# Shaping a minibinder against 6-methylsalicylate decarboxylase

The binder covers a surface of 6-methylsalicylate decarboxylase, from Chaetothyriales, made of an exposed strand edge, a largely nonpolar helical face beside it, and a rim rich in arginine.

The target sequence: MPPGLNYGPFVQEFPFDTCRAITSIINSGLLLRTPNVRFLFSHNGGAFPYLADRIGCQHMDNVIVKANDGKTLRELLSTKNVYFDTSISSPMQYPVIKDLGMPVEHLLYATDYPYTMRFDDTTYLEGYNAPKNSGLFSNDDMEKILRLNSLSLFPRLAKLYAAHFS

The starting 70-residue binder: GAATSTESRTDDYSIFDYSFENSLDAVDFLADFMERAGYDDPDSPNPVVIFRNHDGLFTITIVEQRPDNR

All structures and effects here come from computation, not from experiment. Each design makes substitutions in the parent sequence, meaning the best binder so far, and is compared with it.

## Design 1

Binder F51 lies against target I25, F39 and F41, and Q65 against target P155 and R156. What impact does F51→D/Q65→Y have on binding strength?

Predicted strength decreases sharply. Y65 keeps target R156, but D51 reaches only target S42, its backbone pairing disappears and the binder shifts. A carboxylate probably suits this nonpolar patch poorly, though Y65 may share the blame.

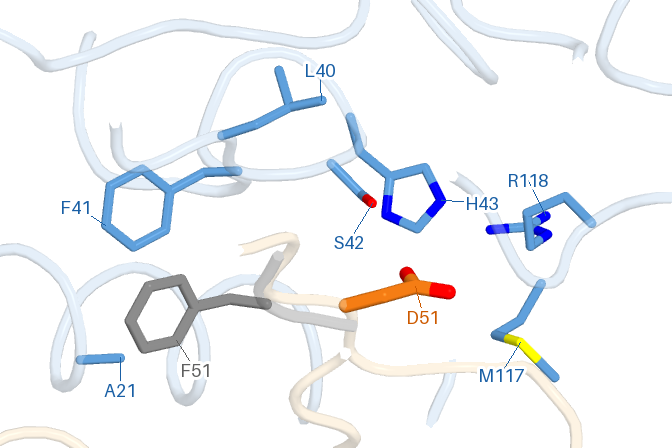
F51→D, with the old side chain gray, the new one orange, and target residues including L40, F41 and S42 blue. These views use one predicted model apiece and draw its polar contacts as dashes; some don't hold up in repeat predictions, and the text doesn't count them.

## Design 2

Binder M34 nestles among target L30, T34, V37 and F39, while T61 grazes target P114. How does M34→R/T61→G change affinity?

It is predicted to lower it greatly. Of those four partners R34 retains only T34, and G61 skims target Y115. Charge in a greasy hollow may be costly, and glycine may loosen the binder's strand.

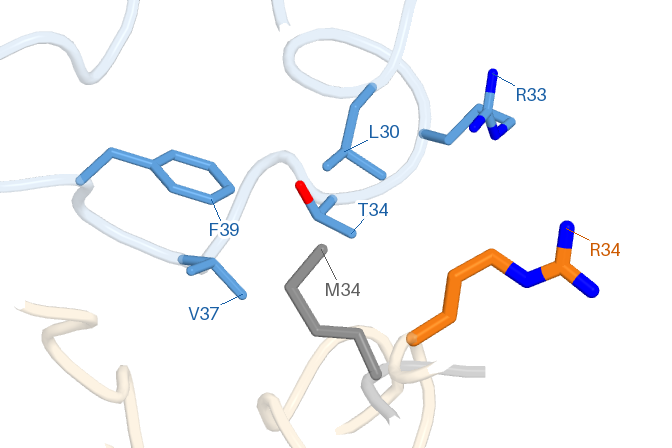
M34→R among target L30, T34, V37 and F39.

## Design 3

Binder D17 has no lasting partner, while loop residues P42 and N46 hydrogen-bond through their backbones to target N36 and R38, respectively. What does D17→R/P42→E/N46→A do to affinity?

Nothing meaningful; modelled affinity holds steady. Both bonds survive, presumably because they need no particular side chain, and A46 rests against target N36.

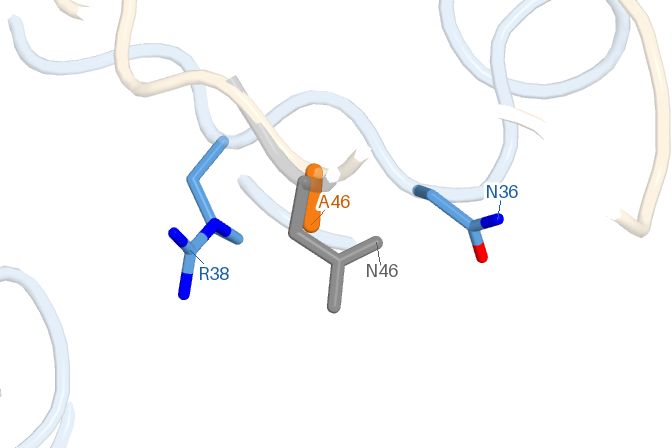
N46→A beside target N36 and R38.

## Design 4

Binder N46 bonds to target R38, N53 touches target F14, and L57 just brushes that ring. What is the impact of N46→E/N53→I/L57→M?

Computed binding strength is essentially unaffected. E46 forms a salt bridge with target R38, I53 keeps the ring contact, and M57 has no partner. An exposed ion pair may scarcely repay the water it displaces.

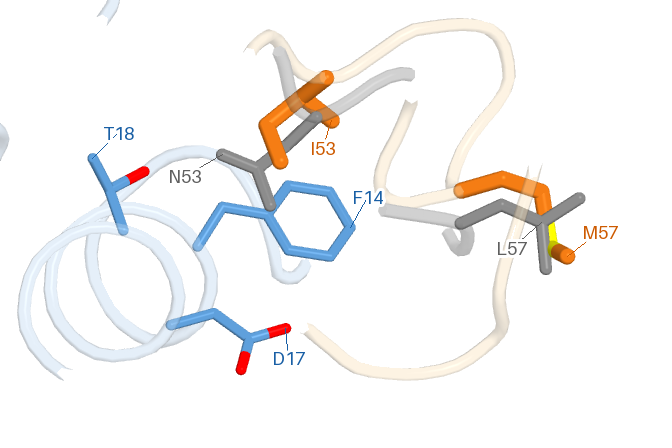
N53→I/L57→M near target F14, D17 and T18.

## Design 5

Binder D12 forms salt bridges with target R156 and K159, and Y39 leans on target V37. How does D12→S/Y39→F change affinity?

The prediction is that it falls. S12 still touches target R156, and binder F39 still meets target V37. Losing the bridges with nothing in exchange may be responsible, as may the missing tyrosine hydroxyl.

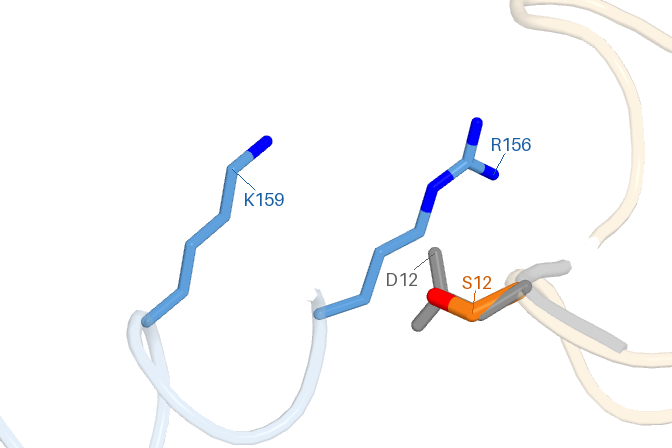
D12→S beside target R156 and K159.

## Design 6

Binder Y13 contacts target F154 and R156, while G56 and R70 graze target F14 and R156, respectively. What does Y13→R/G56→H/R70→I do to affinity?

Predicted affinity hardly moves. R13 brings a like charge close to target R156, while H56 reaches target P9 and binder N53 gains a hydrogen bond to target D17. Gains and losses may cancel.

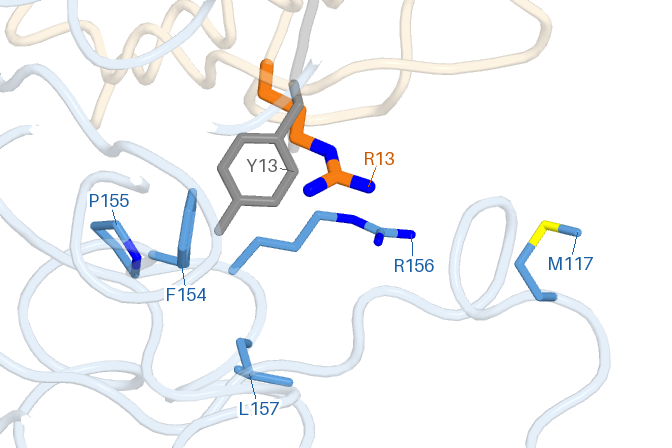
Y13→R near target F154 and R156.

## Design 7

Binder D17 makes no stable contact, helix residue L24 lies against target R20, and Q65 meets target P155 and R156. What impact does D17→R/L24→D/Q65→E have?

Predicted binding strength increases, and this becomes the parent sequence. D24 forms a salt bridge with target R20 and E65 another with target R156, while R17 only brushes target Y115. Complementing the positive rim is the likely benefit, although no substitution is tested alone.

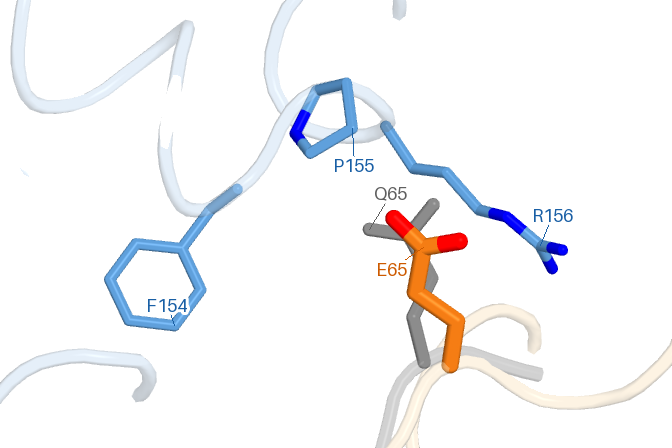
Q65→E beside target P155 and R156.

## Design 8

Binder S8 skims target Y115, and D12 pairs with target R156 and K159. How does S8→F/D12→Y change affinity?

It is expected to leave it about unchanged. F8 finds no partner, but Y12 spreads across target R156, K159 and L160. The ring's broader contact may compensate for the lost salt bridges, as serine could not.

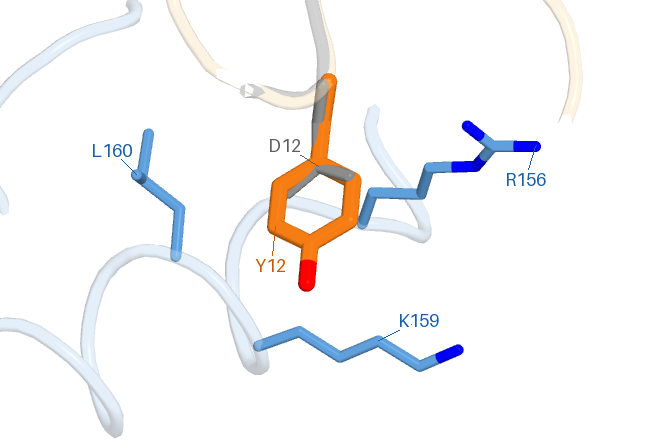
D12→Y with target R156, K159 and L160.

## Design 9

Binder Y39 touches target V37, F51 occupies the nonpolar patch, and N53 meets target F14. What does Y39→L/F51→L/N53→I do to affinity?

It lowers modelled affinity steeply. L39 and I53 keep their partners, but L51 loses target F39 and the backbone bonds to target S42. Hydrophobicity alone seems insufficient at position 51, though the other substitutions may contribute.

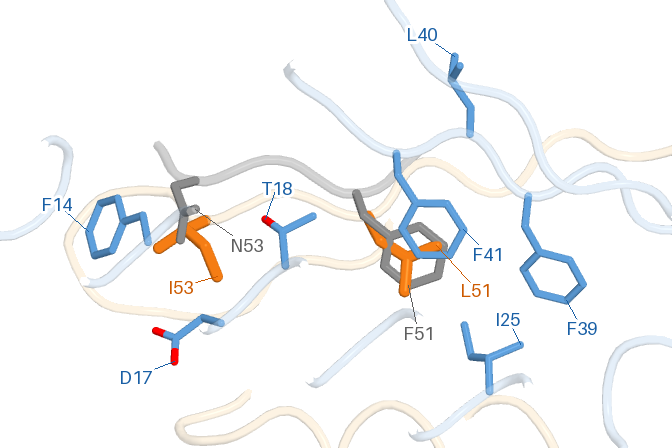
F51→L/N53→I with target F14, I25, F39 and F41.

## Design 10

Binder I15 touches target P114, and F58 covers D17, T18 and A21 on the target's helix. What is the impact of I15→K/F58→G?

Computed binding strength drops a long way. K15 meets target Y115, G58 holds nothing, and binder Y13 slips off target F154. Removing the ring probably leaves a gap and a floppier strand; lysine may add to the cost.

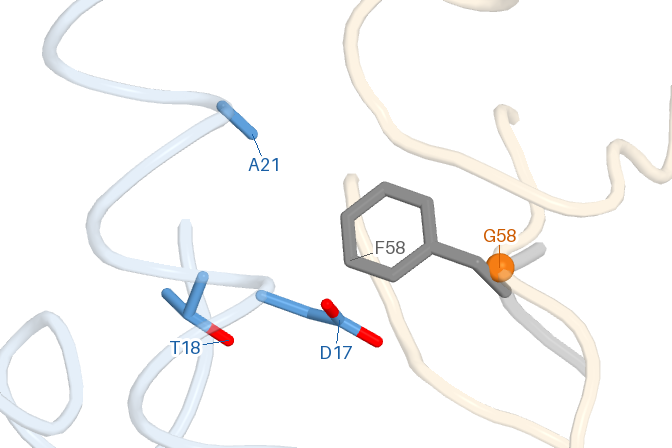
F58→G opposite target D17, T18 and A21.

## Design 11

Binder S8 lightly touches target Y115, and R70 sits near the like charge of target R156. How does S8→Y/R70→D change affinity?

Very little, by prediction. Neither new residue settles against the target, which suggests that both positions are too peripheral to matter much.

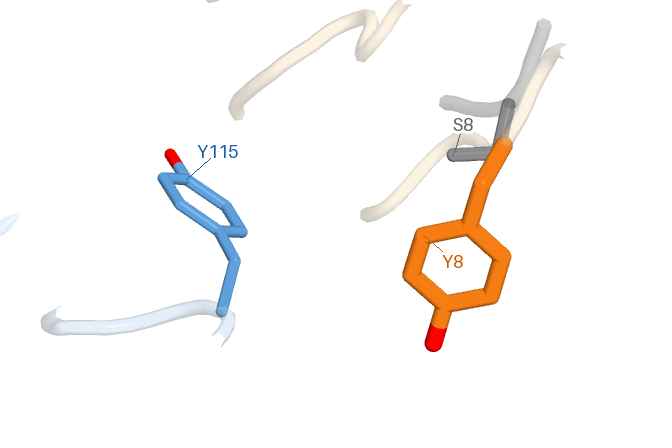
S8→Y near target Y115.

## Design 12

In the binder's loops, Y39 rests on target V37, S44 grazes target N36, and the R66 backbone bonds to target R156. What does Y39→R/S44→I/R66→Q do to affinity?

It lowers predicted affinity. R39 and Q66 make only glancing contacts, I44 has no lasting one, and binder M34 and P42 lose contacts too. Arginine may be a poor replacement for a ring beside valine, but its share is uncertain.

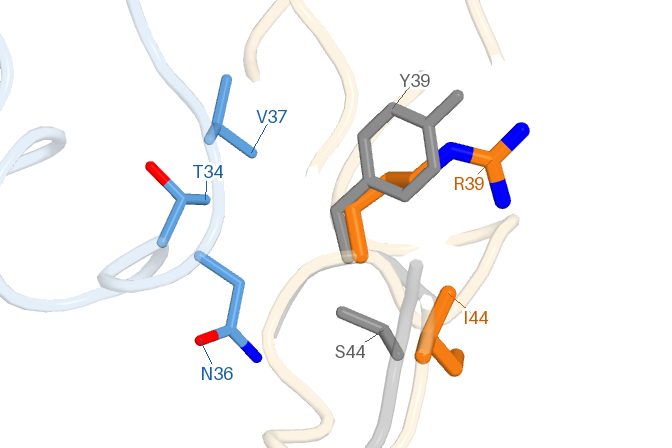
Y39→R/S44→I near target T34, N36 and V37.

## Design 13

Binder V49 touches target V37 and pairs with the backbone of target R38 and L40, while D68 brushes target R156. What impact does V49→I/D68→N have?

Modelled binding strength stays about level. Both positions keep their contacts, and isoleucine, branched like valine, probably suits the strand equally well.

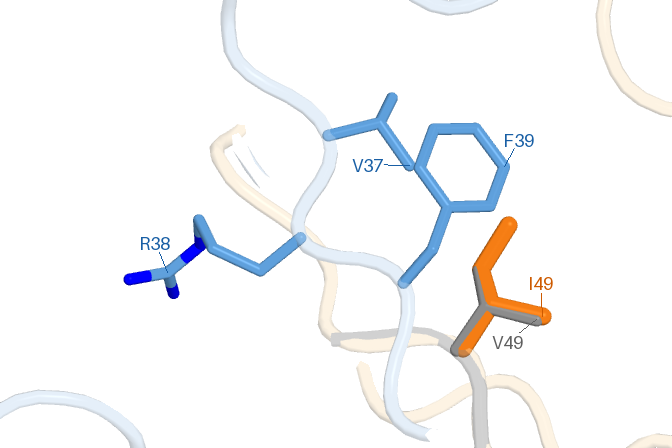
V49→I beside target V37, R38 and F39.

## Design 14

Binder P42 bonds through its backbone to target N36, and V49 lies along the target's strand. How does P42→Y/V49→Y change affinity?

It is predicted to lower it. Yet Y49 preserves the pairing, and Y42 keeps its bond and adds target P35. The contacts do not explain this loss.

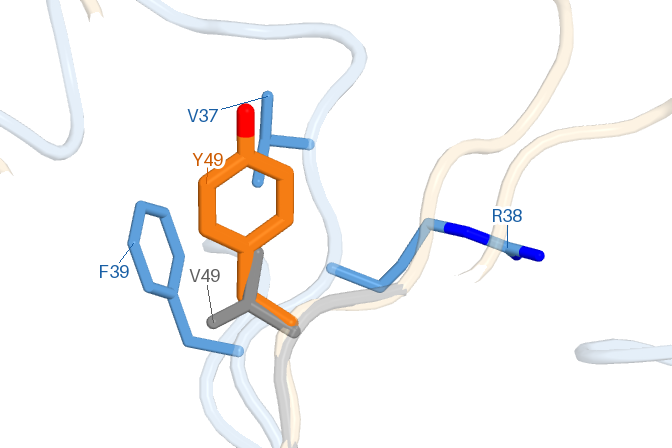
V49→Y beside target V37, R38 and F39.

## Design 15

Binder N46 and P47 bond to target R38, and F51 pairs with target L40 and S42 while covering the nonpolar patch. What does N46→A/P47→V/F51→H do to affinity?

Computed affinity falls. The binder shifts: A46 pairs with target N36 and R38, V47 faces target L153 and F154, and H51 contacts only target S42. The polar ring may fail to anchor the strand, or the other substitutions may encourage it to slide.

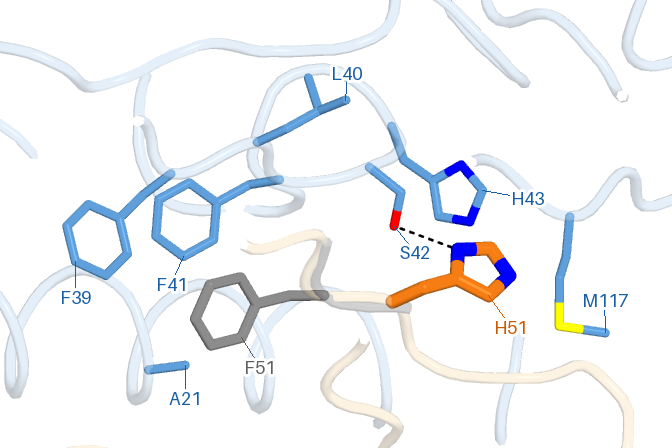
F51→H near target F39, F41 and S42.

## Design 16

Binder P47 touches target V37 and pairs with target R38, while N53 meets target F14. What is the impact of P47→A/N53→H?

Predicted binding strength increases, and both substitutions join the parent sequence. A47 pairs with the backbones of target N36 and R38, and H53 keeps target F14 while hydrogen-bonding to target D17. Alanine supplies the backbone NH that proline lacks, and histidine combines a ring with polar atoms; either or both may explain the gain.

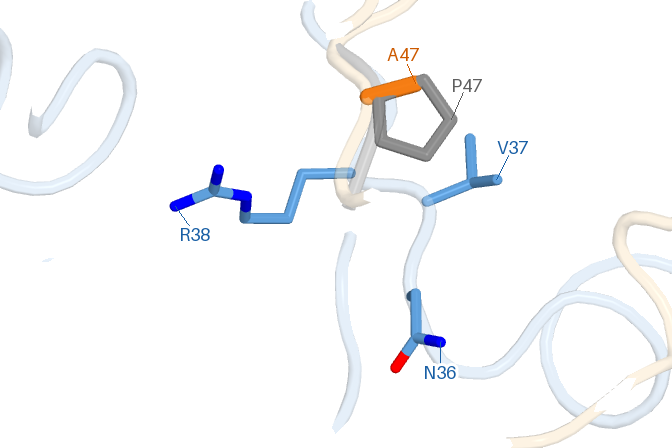
P47→A beside target N36, V37 and R38.

## Design 17

Binder R17 skims target T116, and binder L30 contacts target F39. How does R17→I/L30→K change affinity?

It is expected to lower it. I17 has no partner, K30 turns toward target S24 and I25, and binder S23 loses hydrogen bonds to target D17. Lysine may be nudging the binder's helix out of place.

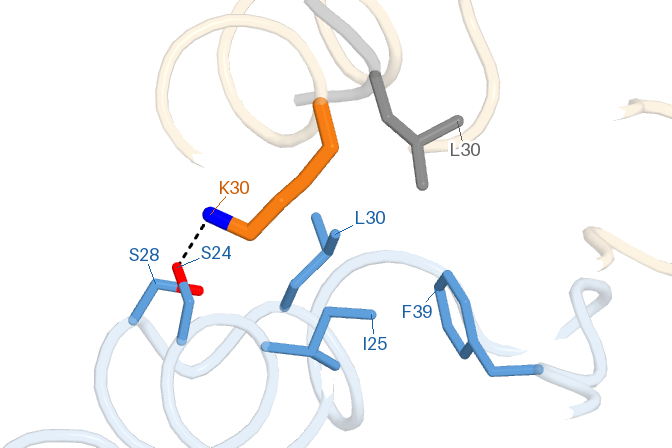
L30→K near target S24, I25 and F39.

## What does this target want?

The best design overall is design 16, which carries D17→R/L24→D/P47→A/N53→H/Q65→E. It is predicted to bind more strongly than the start, with a confidently modelled interface.

Its sequence: GAATSTESRTDDYSIFRYSFENSDDAVDFLADFMERAGYDDPDSPNAVVIFRHHDGLFTITIVEERPDNR

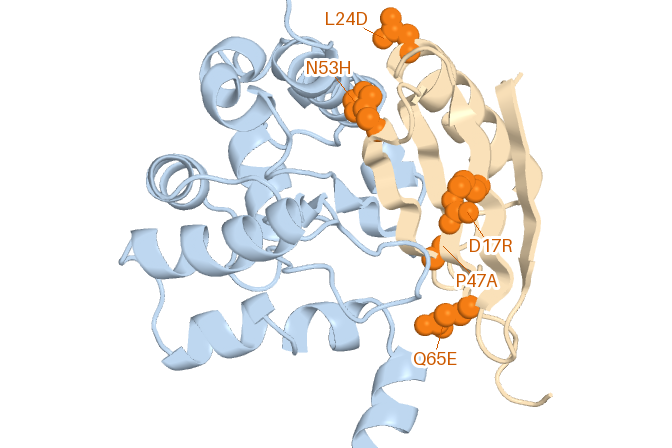
The final complex, with the target pale blue, the binder pale orange and the side chains changed from the start as orange spheres.

The predictions favor a binder strand, positions 47 to 51, paired with the target's edge from N36 to S42. They favor alanine at 47 together with histidine at 53, valine or isoleucine at 49, and phenylalanine at 51. Around that strand they prefer nonpolar side chains at binder 30 and 34 and the aromatic Y39 and F58. At the rim they favor acids at binder 24 and 65, facing target R20 and R156, and aspartate or tyrosine at 12.

Because the substitutions come in groups, these individual preferences remain inferences. With that caution, the predictions argue against putting charge into the nonpolar center, replacing F51 or stripping away F58, and they offer little reward for changing binder positions 8 and 70.